# Side-chain changes in a helical minibinder against an actinomycete glycosyl transferase

The starting design was a 64-residue minibinder that laid two helices across a hydrophobic surface of a family 2 glycosyl transferase from Actinomycetes.

Target: MNRSTSAIAVVIVTYNSAGQLGTVLDSLSAGCDGVDLVDVVVADNLSTDDTVDVAKQPRDIPVRVVQLGRNAGYAAGVNAAVASLTAHVDAYLLLNPDITMHPRSAVPLAHALGQGARAIVFPQLRNPDGTLQPSLRRKTTLPRTVAEALVGGGLASRLGGLGELIMESEHYHSAGPTVWATGAAMLVSMQATRDIGPWDESFLLYGEETEFALRAADRGWELWYEPESVMDHVGGEQTVTNPSLHALLTVNRVRLYRRRHNPVAGAVHYGAVTLGEALRAVGGRRTAQAALAALLCPSRRLRELPGDAVAPGHG

Starting design: MTFEEEIESYKKLFKLAFKRFLKTYKKLKEQGNTKKAIIVFILYLIIFYLLYLSFVEDIKKYNS

Computed backbone of the complex, before any changes:
């Protein structure tokens, strides 16, 4: 029933991550103290900067590079890394390149994952200034979508149950189940991975971790938040300033909602999202103009990571 | 969430959204951009109707 989760591989998916990667890799020895760290895999999306050189620098722990050879996205990186594991692995610790592990932070994740049928355990994330970084998310619903359309995600998150992102700090004090969370750091069960199957590579970036999490829940797996594990996450809302990434995020949210709901609910959600982006586009916001174009014209949707993407995963 | 907390969230949302509507509409009118001002008015009208439908659906959970 409860099994010790002790053999762990670290997986880091990279694309043009040279400025960040060294720090996360240097944190692994102390962060994984107390678990059996059997592999560290950097799955690279054919970076054009020094990312691979940074990964290959000598360290106390050996780091393997799995080169995808193409700009295939975050899910493709995860799948390639997992497929490359040859040793016995109970779970993989998936980290964005801009994470820093606190000492022994893998221990409470491993313990929590071993308690019952849990597919994923999420740590507490902190901003560089030491403050809580909200990461837990409520289910996407039409009311939450309308709230975001009217006031944007940031303000909607401060409206209690009408925000998708849980901003209330009291939710972060205790361990407990979660619907999904920001994908910057997670410990993923190998048993659950074999049961669920591979990550959906069609998302490129954003939504792939949510799609995997929802399939885990469909199959009866629990997703768990464990605040005894703490990690720093630099994070940056690239989707706030980068039109291509905002458009990608927006299209992927619509795609995911359509997969999970009947066609009428999907059409209403698409309409609400499109109206919200249209409203902001009329006001001159370039990110909204890009999103609106991508929503209305499928030929404008990204097929590879843009050159200015810094970190894969939800940020 | 209690019924009162849910109502308060919707009230806050409407107040914020209406304030943003007025600010955007007035800015476009001051710029002489009547077509965009009409578009913004229509878009907000539609989205406010969606907000009303969302509210009605949400409060049903307190009636059952």
């Amino acid at each position: 029933m409860n099994r010790s989760t002790s053999a762990i591989a670290v997986v880091i998916v990279t694309y043009n991550s040279a400025g960040q990667l060294g720090t996360v890799l240097d944190s692994l020895s102390a962060g994984c103290d107390g678990v059996d760290l059997v592999d560290v895999v950097v799955a690279d999306n054919l970076s054009t900067d020094d990312t691979v050189d940074v990964a290959k620098q000598p360290r106390d722990i050996p780091v393997r590079v799995v080169q995808l050879g193409r700009n295939a996205g975050y899910a493709a990186g995860v799948n390639a890394a997992v497929a490359s594991l040859t040793a016995h692995v109970d779970a993989y610790l998936l980290l964005n390149p801009d994470i820093t592990m606190h000492p022994r932070s893998a221990v409470p994740l491993a313990h929590a994952l071993g308690q019952g049928a849990r597919a994923i355990v999420f740590p507490q994330l902190r901003n560089p200034d030491g403050t809580l970084q909200p990461s837990l998310r409520r289910k996407t619903t039409l009311p939450r979508t309308v709230a975001e359309a009217l006031v944007g995600g940031g303000l909607a998150s401060r409206l209690g149950g009408l925000g998708e992102l849980i901003m209330e700090s009291e939710h972060y004090h205790s361990a407990g189940p979660t619907v999904w969370a920001t994908g910057a750091a997670m410990l993923v069960s190998m048993q659950a991975t074999r049961d669920i199957g591979p990550w959906d590579e069609s998302f490129l970036l954003y939504g792939e971790e949510t799609e995997f999490a929802l399939r885990a829940a469909d199959r009866g797996w629990e997703l768990w938040y464990e605040p005894e594990s703490v990690m720093d996450h630099v994070g940056g809302e690239q989707t706030v300033t980068n039109p291509s990434l905002h458009a990608l995020l927006t299209v992927n949210r619509v795609r995911l909602y359509r997969r999970r709901h009947n066609p009428v609910a999907g059409a209403v959600h698409y309409g609400a999202v499109t109206l919200g982006e249209a409203l902001r586009a009329v006001g001159g916001r370039r990110t909204a103009q890009a999103a609106l174009a991508a929503l209305l014209c499928p030929s404008r949707r990204l097929r590879e990571l843009p050159g200015d993407a810094v970190a894969p995963g939800h940020g | 969430m209690t019924f009162e907390e849910e109502i308060e969230s919707y009230k806050k949302l409407f107040k914020l959204a209406f304030k943003r509507f007025l600010k955007t509409y007035k800015k476009l009118k001051e710029q002489g951009n009547t077509k965009k001002a009409i578009i913004v008015f229509i878009l907000y009208l539609i989205i406010f109707y969606l907000l009303y439908l969302s509210f009605v659906e949400d409060i049903k959970k307190y009636n059952s």

In binder helix 1, Leu13 nestled among the target's Ala147, Leu150, Val151, Leu159 and Leu162, flanked by Ser9 and Arg20, which hydrogen-bonded to the target backbone. Helix 2 ran from target Val282 past Leu279 and Leu275 to Pro143. Throughout, residues numbered above 64 belong to the target.

All structures and binding outcomes were computed by a model, not measured. Each design was made from the best design so far and compared with it, and only changes giving a predicted gain were carried forward.

## 1. S9A and K12Q

With S9A and K12Q in helix 1, the design was predicted to bind worse. Ala9 still touched target Leu162 but lacked the hydroxyl that had bonded to the Leu159 backbone, while Gln12 only grazed Leu159, where lysine had rested. A looser hold on this target loop probably explained the loss.

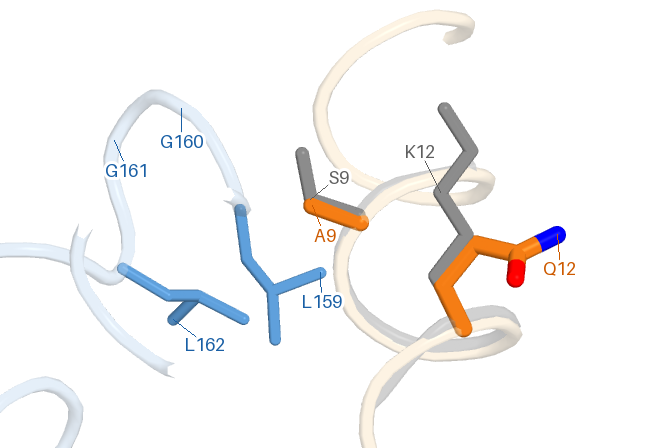
S9A and K12Q beside target Leu159 and Leu162, with old side chains gray, new ones orange and target residues blue. Only one of the repeated predictions is pictured each time, with dashes for its possible hydrogen bonds; the discussion ignores those that don't recur across predictions.

## 2. L13W and Y44I

L13W and Y44I gave a large predicted loss. Leu13 had filled a hydrophobic hollow, and Tyr44 in helix 2 had bridged target Leu150 and Leu279. The variant could not be placed reliably, so an oversized tryptophan and a too-short isoleucine both remained conjectures.

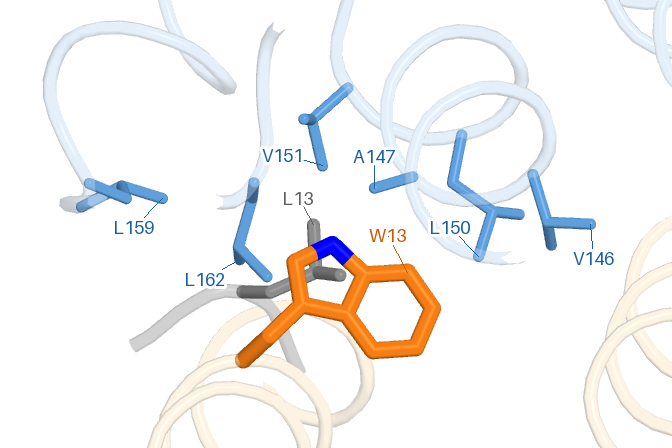
L13W among target Ala147, Leu150, Val151, Leu159 and Leu162.

## 3. K12Q and I47L

Pairing K12Q with I47L made a better predicted binder. In helix 2, Leu47 kept isoleucine's contacts with target Leu150 and Leu275 and added Ala149, perhaps because leucine branches farther from the backbone. Gln12 again only brushed Leu159, making Leu47 the likelier contributor, though neither change was tested alone. Both were carried forward.

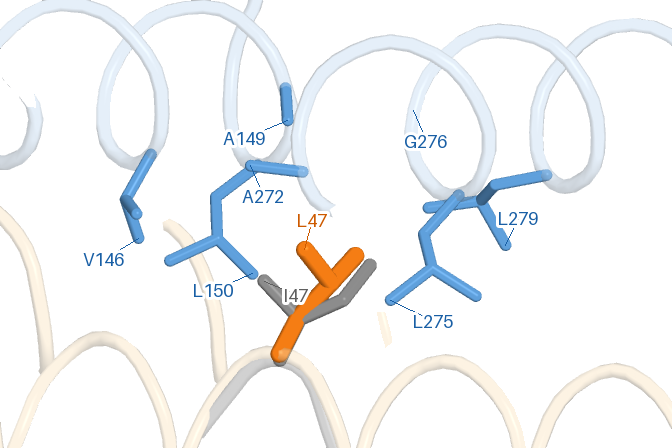
I47L near target Ala149, Leu150 and Leu275.

## 4. S9A and L47K

The design carrying S9A and L47K was predicted to bind far worse, and its position on the target was uncertain. Lysine would bring a charge among the nonpolar Ala149, Leu150 and Leu275, a probable penalty on top of removing the hydrogen-bonding hydroxyl of Ser9.

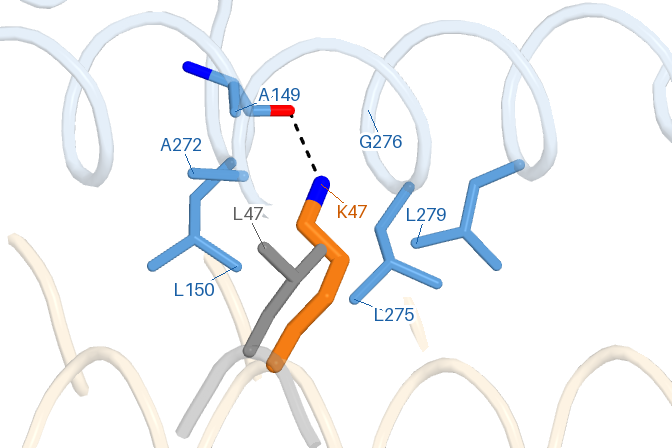
L47K with target Ala149, Leu150 and Leu275.

## 5. M1P and F48A

M1P and F48A produced a poorer predicted binder. At the binder's N-terminus, proline gave up methionine's contact with target Gly160. Position 48 in helix 2 only skimmed Leu150 before and after, but Tyr44 lost contact with Leu279, suggesting that the phenylalanine had braced the tyrosine.

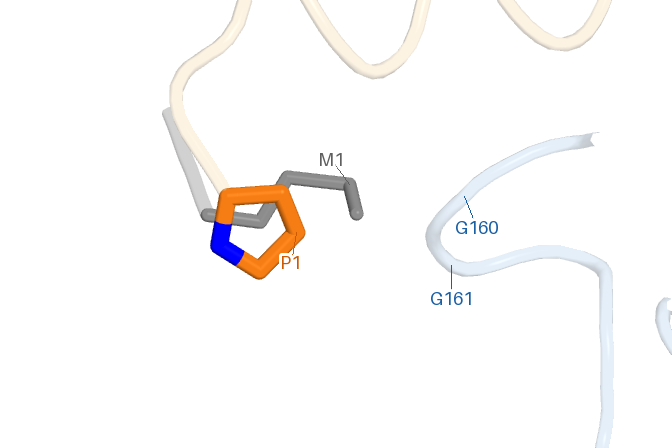
M1P beside target Gly160 and Gly161.

## 6. M1G and K36A

A predicted loss followed M1G and K36A. Gly1 made no lasting contact in place of methionine's with target Gly160, and Ala36 in helix 2 scarcely reached Val282, against which lysine had lain. Trimming both side chains may have left less surface buried at the interface edges.

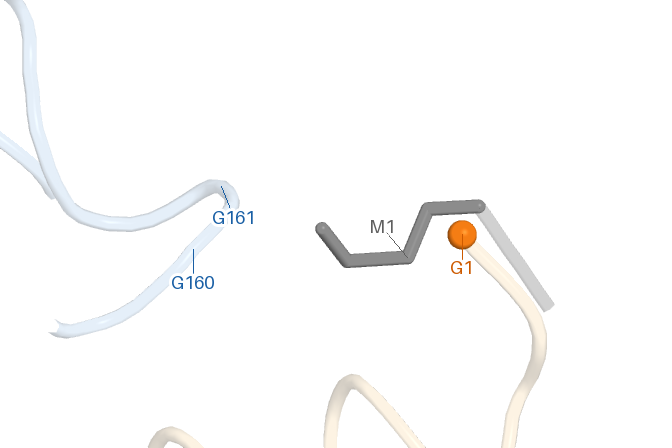
M1G beside target Gly160 and Gly161.

## 7. R20Y and L51M

R20Y with L51M made a far poorer predicted binder, for which no dependable placement emerged. Arg20 had hydrogen-bonded to the backbone of target Val151, and Leu51 in helix 2 had touched Val146 and Leu150. A rigid tyrosine might not reproduce arginine's bond, but the methionine could also have been responsible.

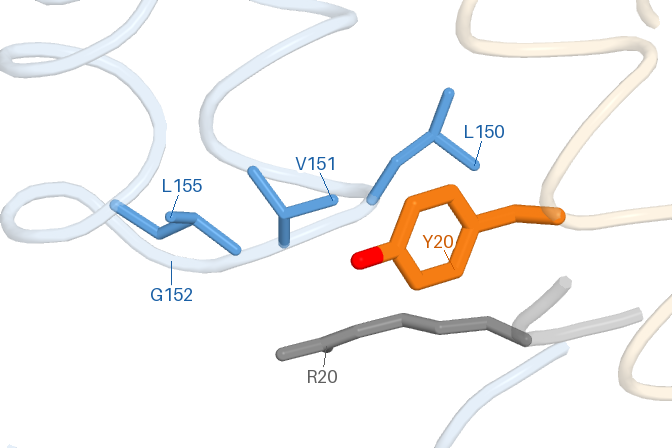
R20Y near target Leu150, Val151, Gly152 and Leu155.

## 8. L13I and L16E

L13I and L16E, both in helix 1, left predicted binding about the same. Ile13 traded target Leu150 for Ala156, and Glu16 kept Leu155 while exchanging Leu159 for Val151. Gln12 settled against Leu159, but the Ser9 hydrogen bond and the Met1 contact disappeared. These exchanges apparently balanced, and neither change was kept.

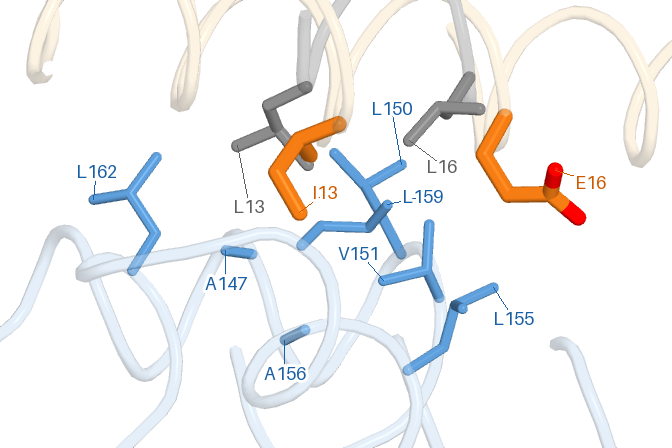
L13I and L16E among target Leu150, Val151, Leu155, Ala156 and Leu159.

## 9. S9W and K36D

With S9W and K36D, the design was predicted to bind much worse. Trp9 lay across target Gly160, Gly161 and Leu162 without serine's hydrogen bond, and binder Met1 and Tyr10 lost their contacts with that loop, possibly through crowding. Asp36 still touched Val282 but offered a carboxylate in place of lysine's long aliphatic stem.

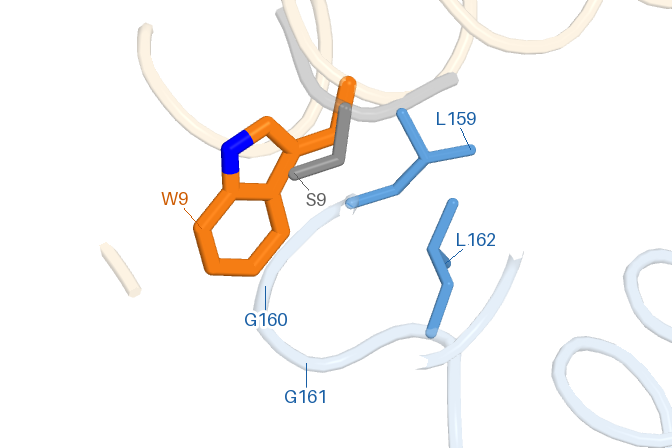
S9W against the target loop from Leu159 to Leu162.

## 10. I39W and L50F

I39W and L50F in helix 2 brought a large predicted loss. Trp39 lost isoleucine's marginal contact with target Val282, whereas Phe50 kept Val146 and Ala272 and added Leu275. The contacts did not explain this result.

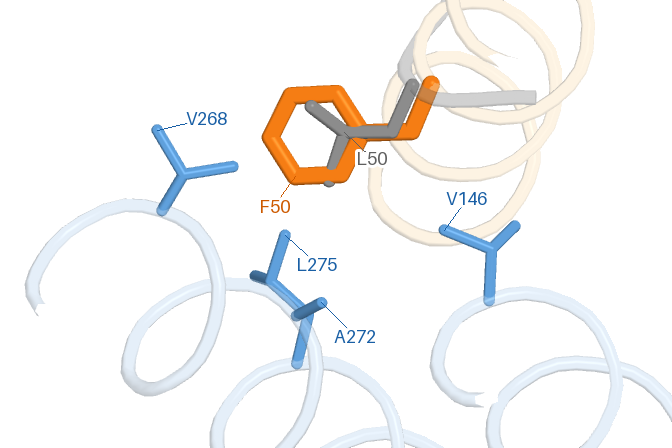
L50F near target Val146, Val268, Ala272 and Leu275.

## 11. R20K and S54F

R20K and S54F yielded a much poorer predicted binder. The shorter Lys20 lost the bond to target Val151. Late in helix 2, Ser54 had touched Pro143, whereas Phe54 met Leu142, Tyr257, Ala265, Val268 and His269. The binder shifted and Ser9 lost its hydrogen bond too, so the ring's new contacts seemingly could not repay the displacement.

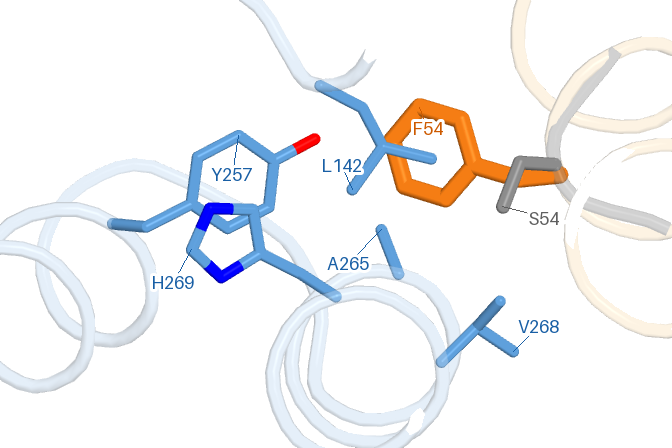
S54F near target Leu142, Tyr257 and His269, with the old binder laid onto the new pose.

## 12. M1P and S54F

Combining M1P with S54F gave a steep predicted loss. Met1 and Ser54 had touched target Gly160 and Pro143, respectively, but the new complex was too uncertain to interpret. Taken with design 11, this suggested that position 54 had little room for a ring.

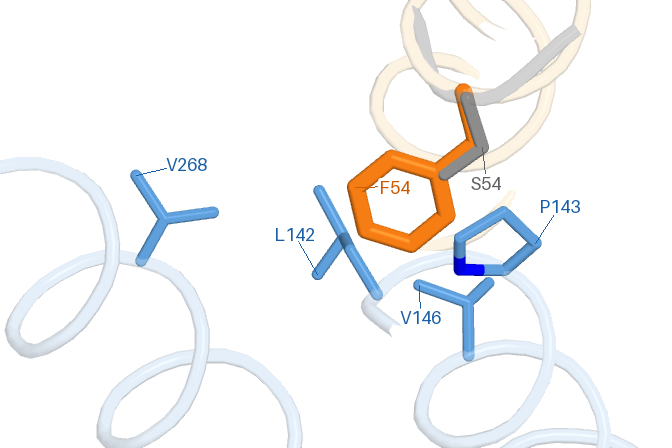
S54F near target Leu142 and Pro143, with the variant laid onto the earlier design's pose.

## 13. Y10W and L50M

The Y10W and L50M design was predicted to bind far worse. In helix 1, position 10 moved from target Leu162 to Leu142 and Pro143, while position 50 left Val146 and Ala272 for Val268 and Gly271. Ser9 lost its hydrogen bond and Leu13 lost Val151. The bulky indole may have drawn helix 1 out of register.

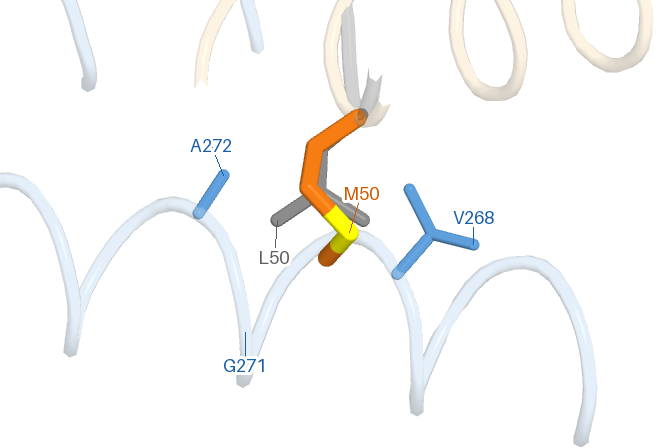
L50M near target Val268, Gly271 and Ala272, with the old binder laid onto the new pose.

## 14. K36H and L47I

K36H and L47I led to a large predicted loss. His36 preserved the contact with target Val282. Restoring isoleucine at 47 removed the Ala149 contact, and neighboring Ile46 lost Leu275. This fitted a preference for leucine's shape, although histidine may have shared the cost.

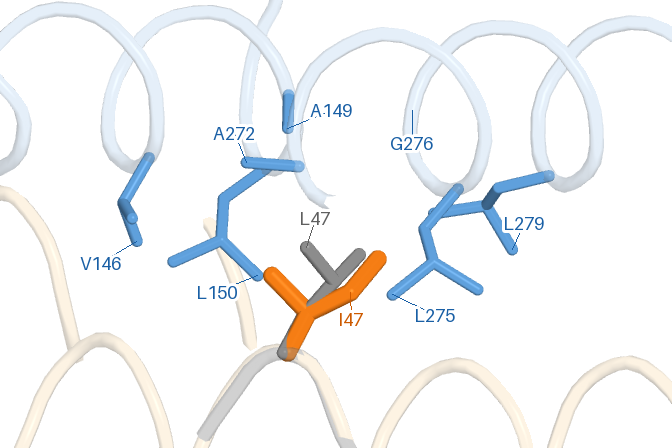
L47I near target Ala149, Leu150 and Leu275.

## 15. M1P and L43I

With M1P and L43I, the design was predicted to bind better. In helix 2, Ile43 kept target Leu279 and exchanged Ala278 for Leu275, while Pro1 again let go of Gly160. The β-branched isoleucine may have fitted more snugly between the two leucines, though its effect was not isolated. This became the best design so far.

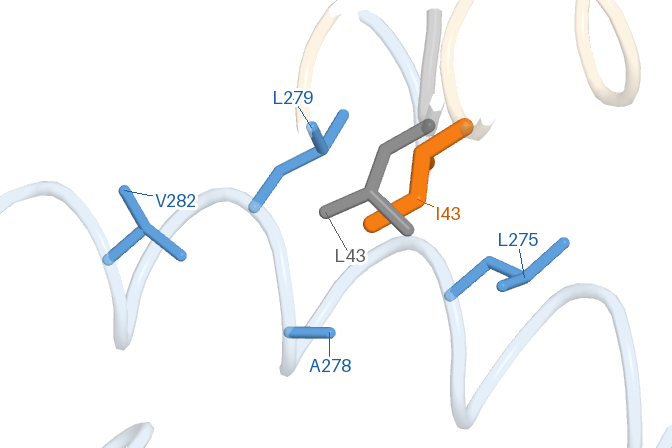
L43I among target Leu275, Ala278, Leu279 and Val282.

## 16. L13V and R20M

L13V and R20M made a poorer predicted binder. Of leucine's target partners, Val13 retained only Ala147, meeting Pro143 and Val146 as the binder shifted. Met20 touched Val151 without arginine's hydrogen bond, and Ser9 and Tyr10 left Leu162 for Pro143. The smaller side chain and missing bond plausibly let helix 1 slide.

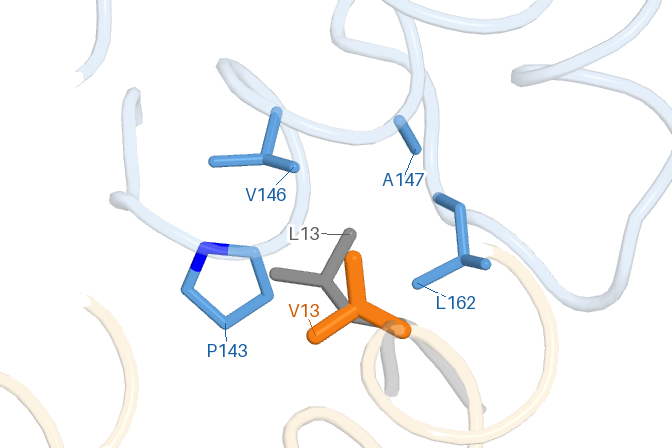
L13V near target Pro143, Val146 and Ala147, with the old binder laid onto the new pose.

## 17. S9I and A17W

S9I and A17W in helix 1 resulted in a predicted loss. Ile9, lacking a hydroxyl, left target Leu159 and Leu162 for Pro143. Trp17 touched Leu150 as alanine had, but Leu13 lost Leu150 and Val151, perhaps wedged away by the larger neighbor.

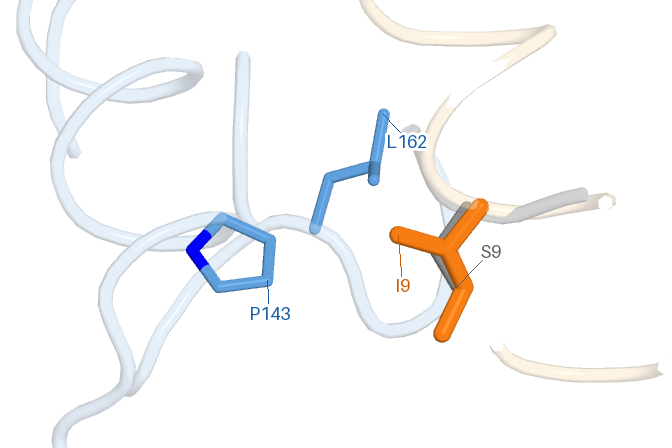
S9I near target Pro143 and Leu162, with the old binder laid onto the new pose.

## The final design and what the target favored

Design 15 was the best overall. Carrying M1P, K12Q, L43I and I47L, it was predicted to bind better than the starting design, with a confidently modelled interface.

Final design: PTFEEEIESYKQLFKLAFKRFLKTYKKLKEQGNTKKAIIVFIIYLILFYLLYLSFVEDIKKYNS

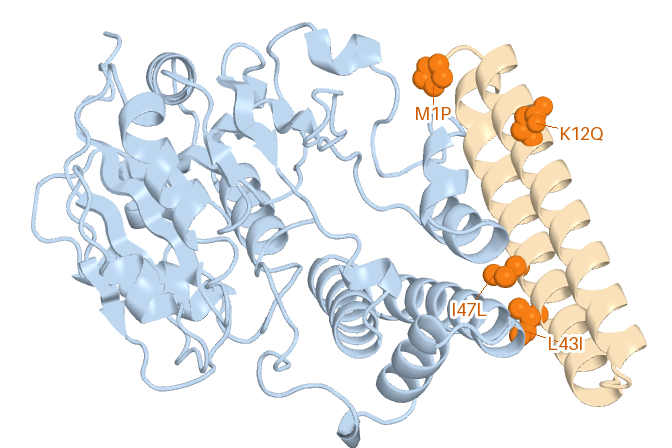
The final complex, with the target pale blue, the binder pale orange and side chains that differ from the start as orange spheres.

The predictions favored medium-sized aliphatic side chains against this hydrophobic surface: Leu13 between the target's Leu150 and its Leu159–Leu162 loop, Leu47 reaching Ala149, and Ile43 against Leu275 and Leu279. Binder Val40, Tyr44, Leu50 and Leu51 completed the nonpolar face, and isoleucine was tolerated at 13 alongside L16E. Where the target offered backbone groups, the predictions favored hydrogen-bond donors, a small serine at 9 and a long arginine at 20.

Because changes came in pairs, the warnings for single positions were tentative. The predictions argued against new or larger aromatic rings at 9, 10, 13, 17, 20, 50 and 54, a charge at 47, and replacing Lys36 or Phe48. Every design that moved helix 1 toward target Pro143 was a poorer predicted binder, whatever contacts it gained.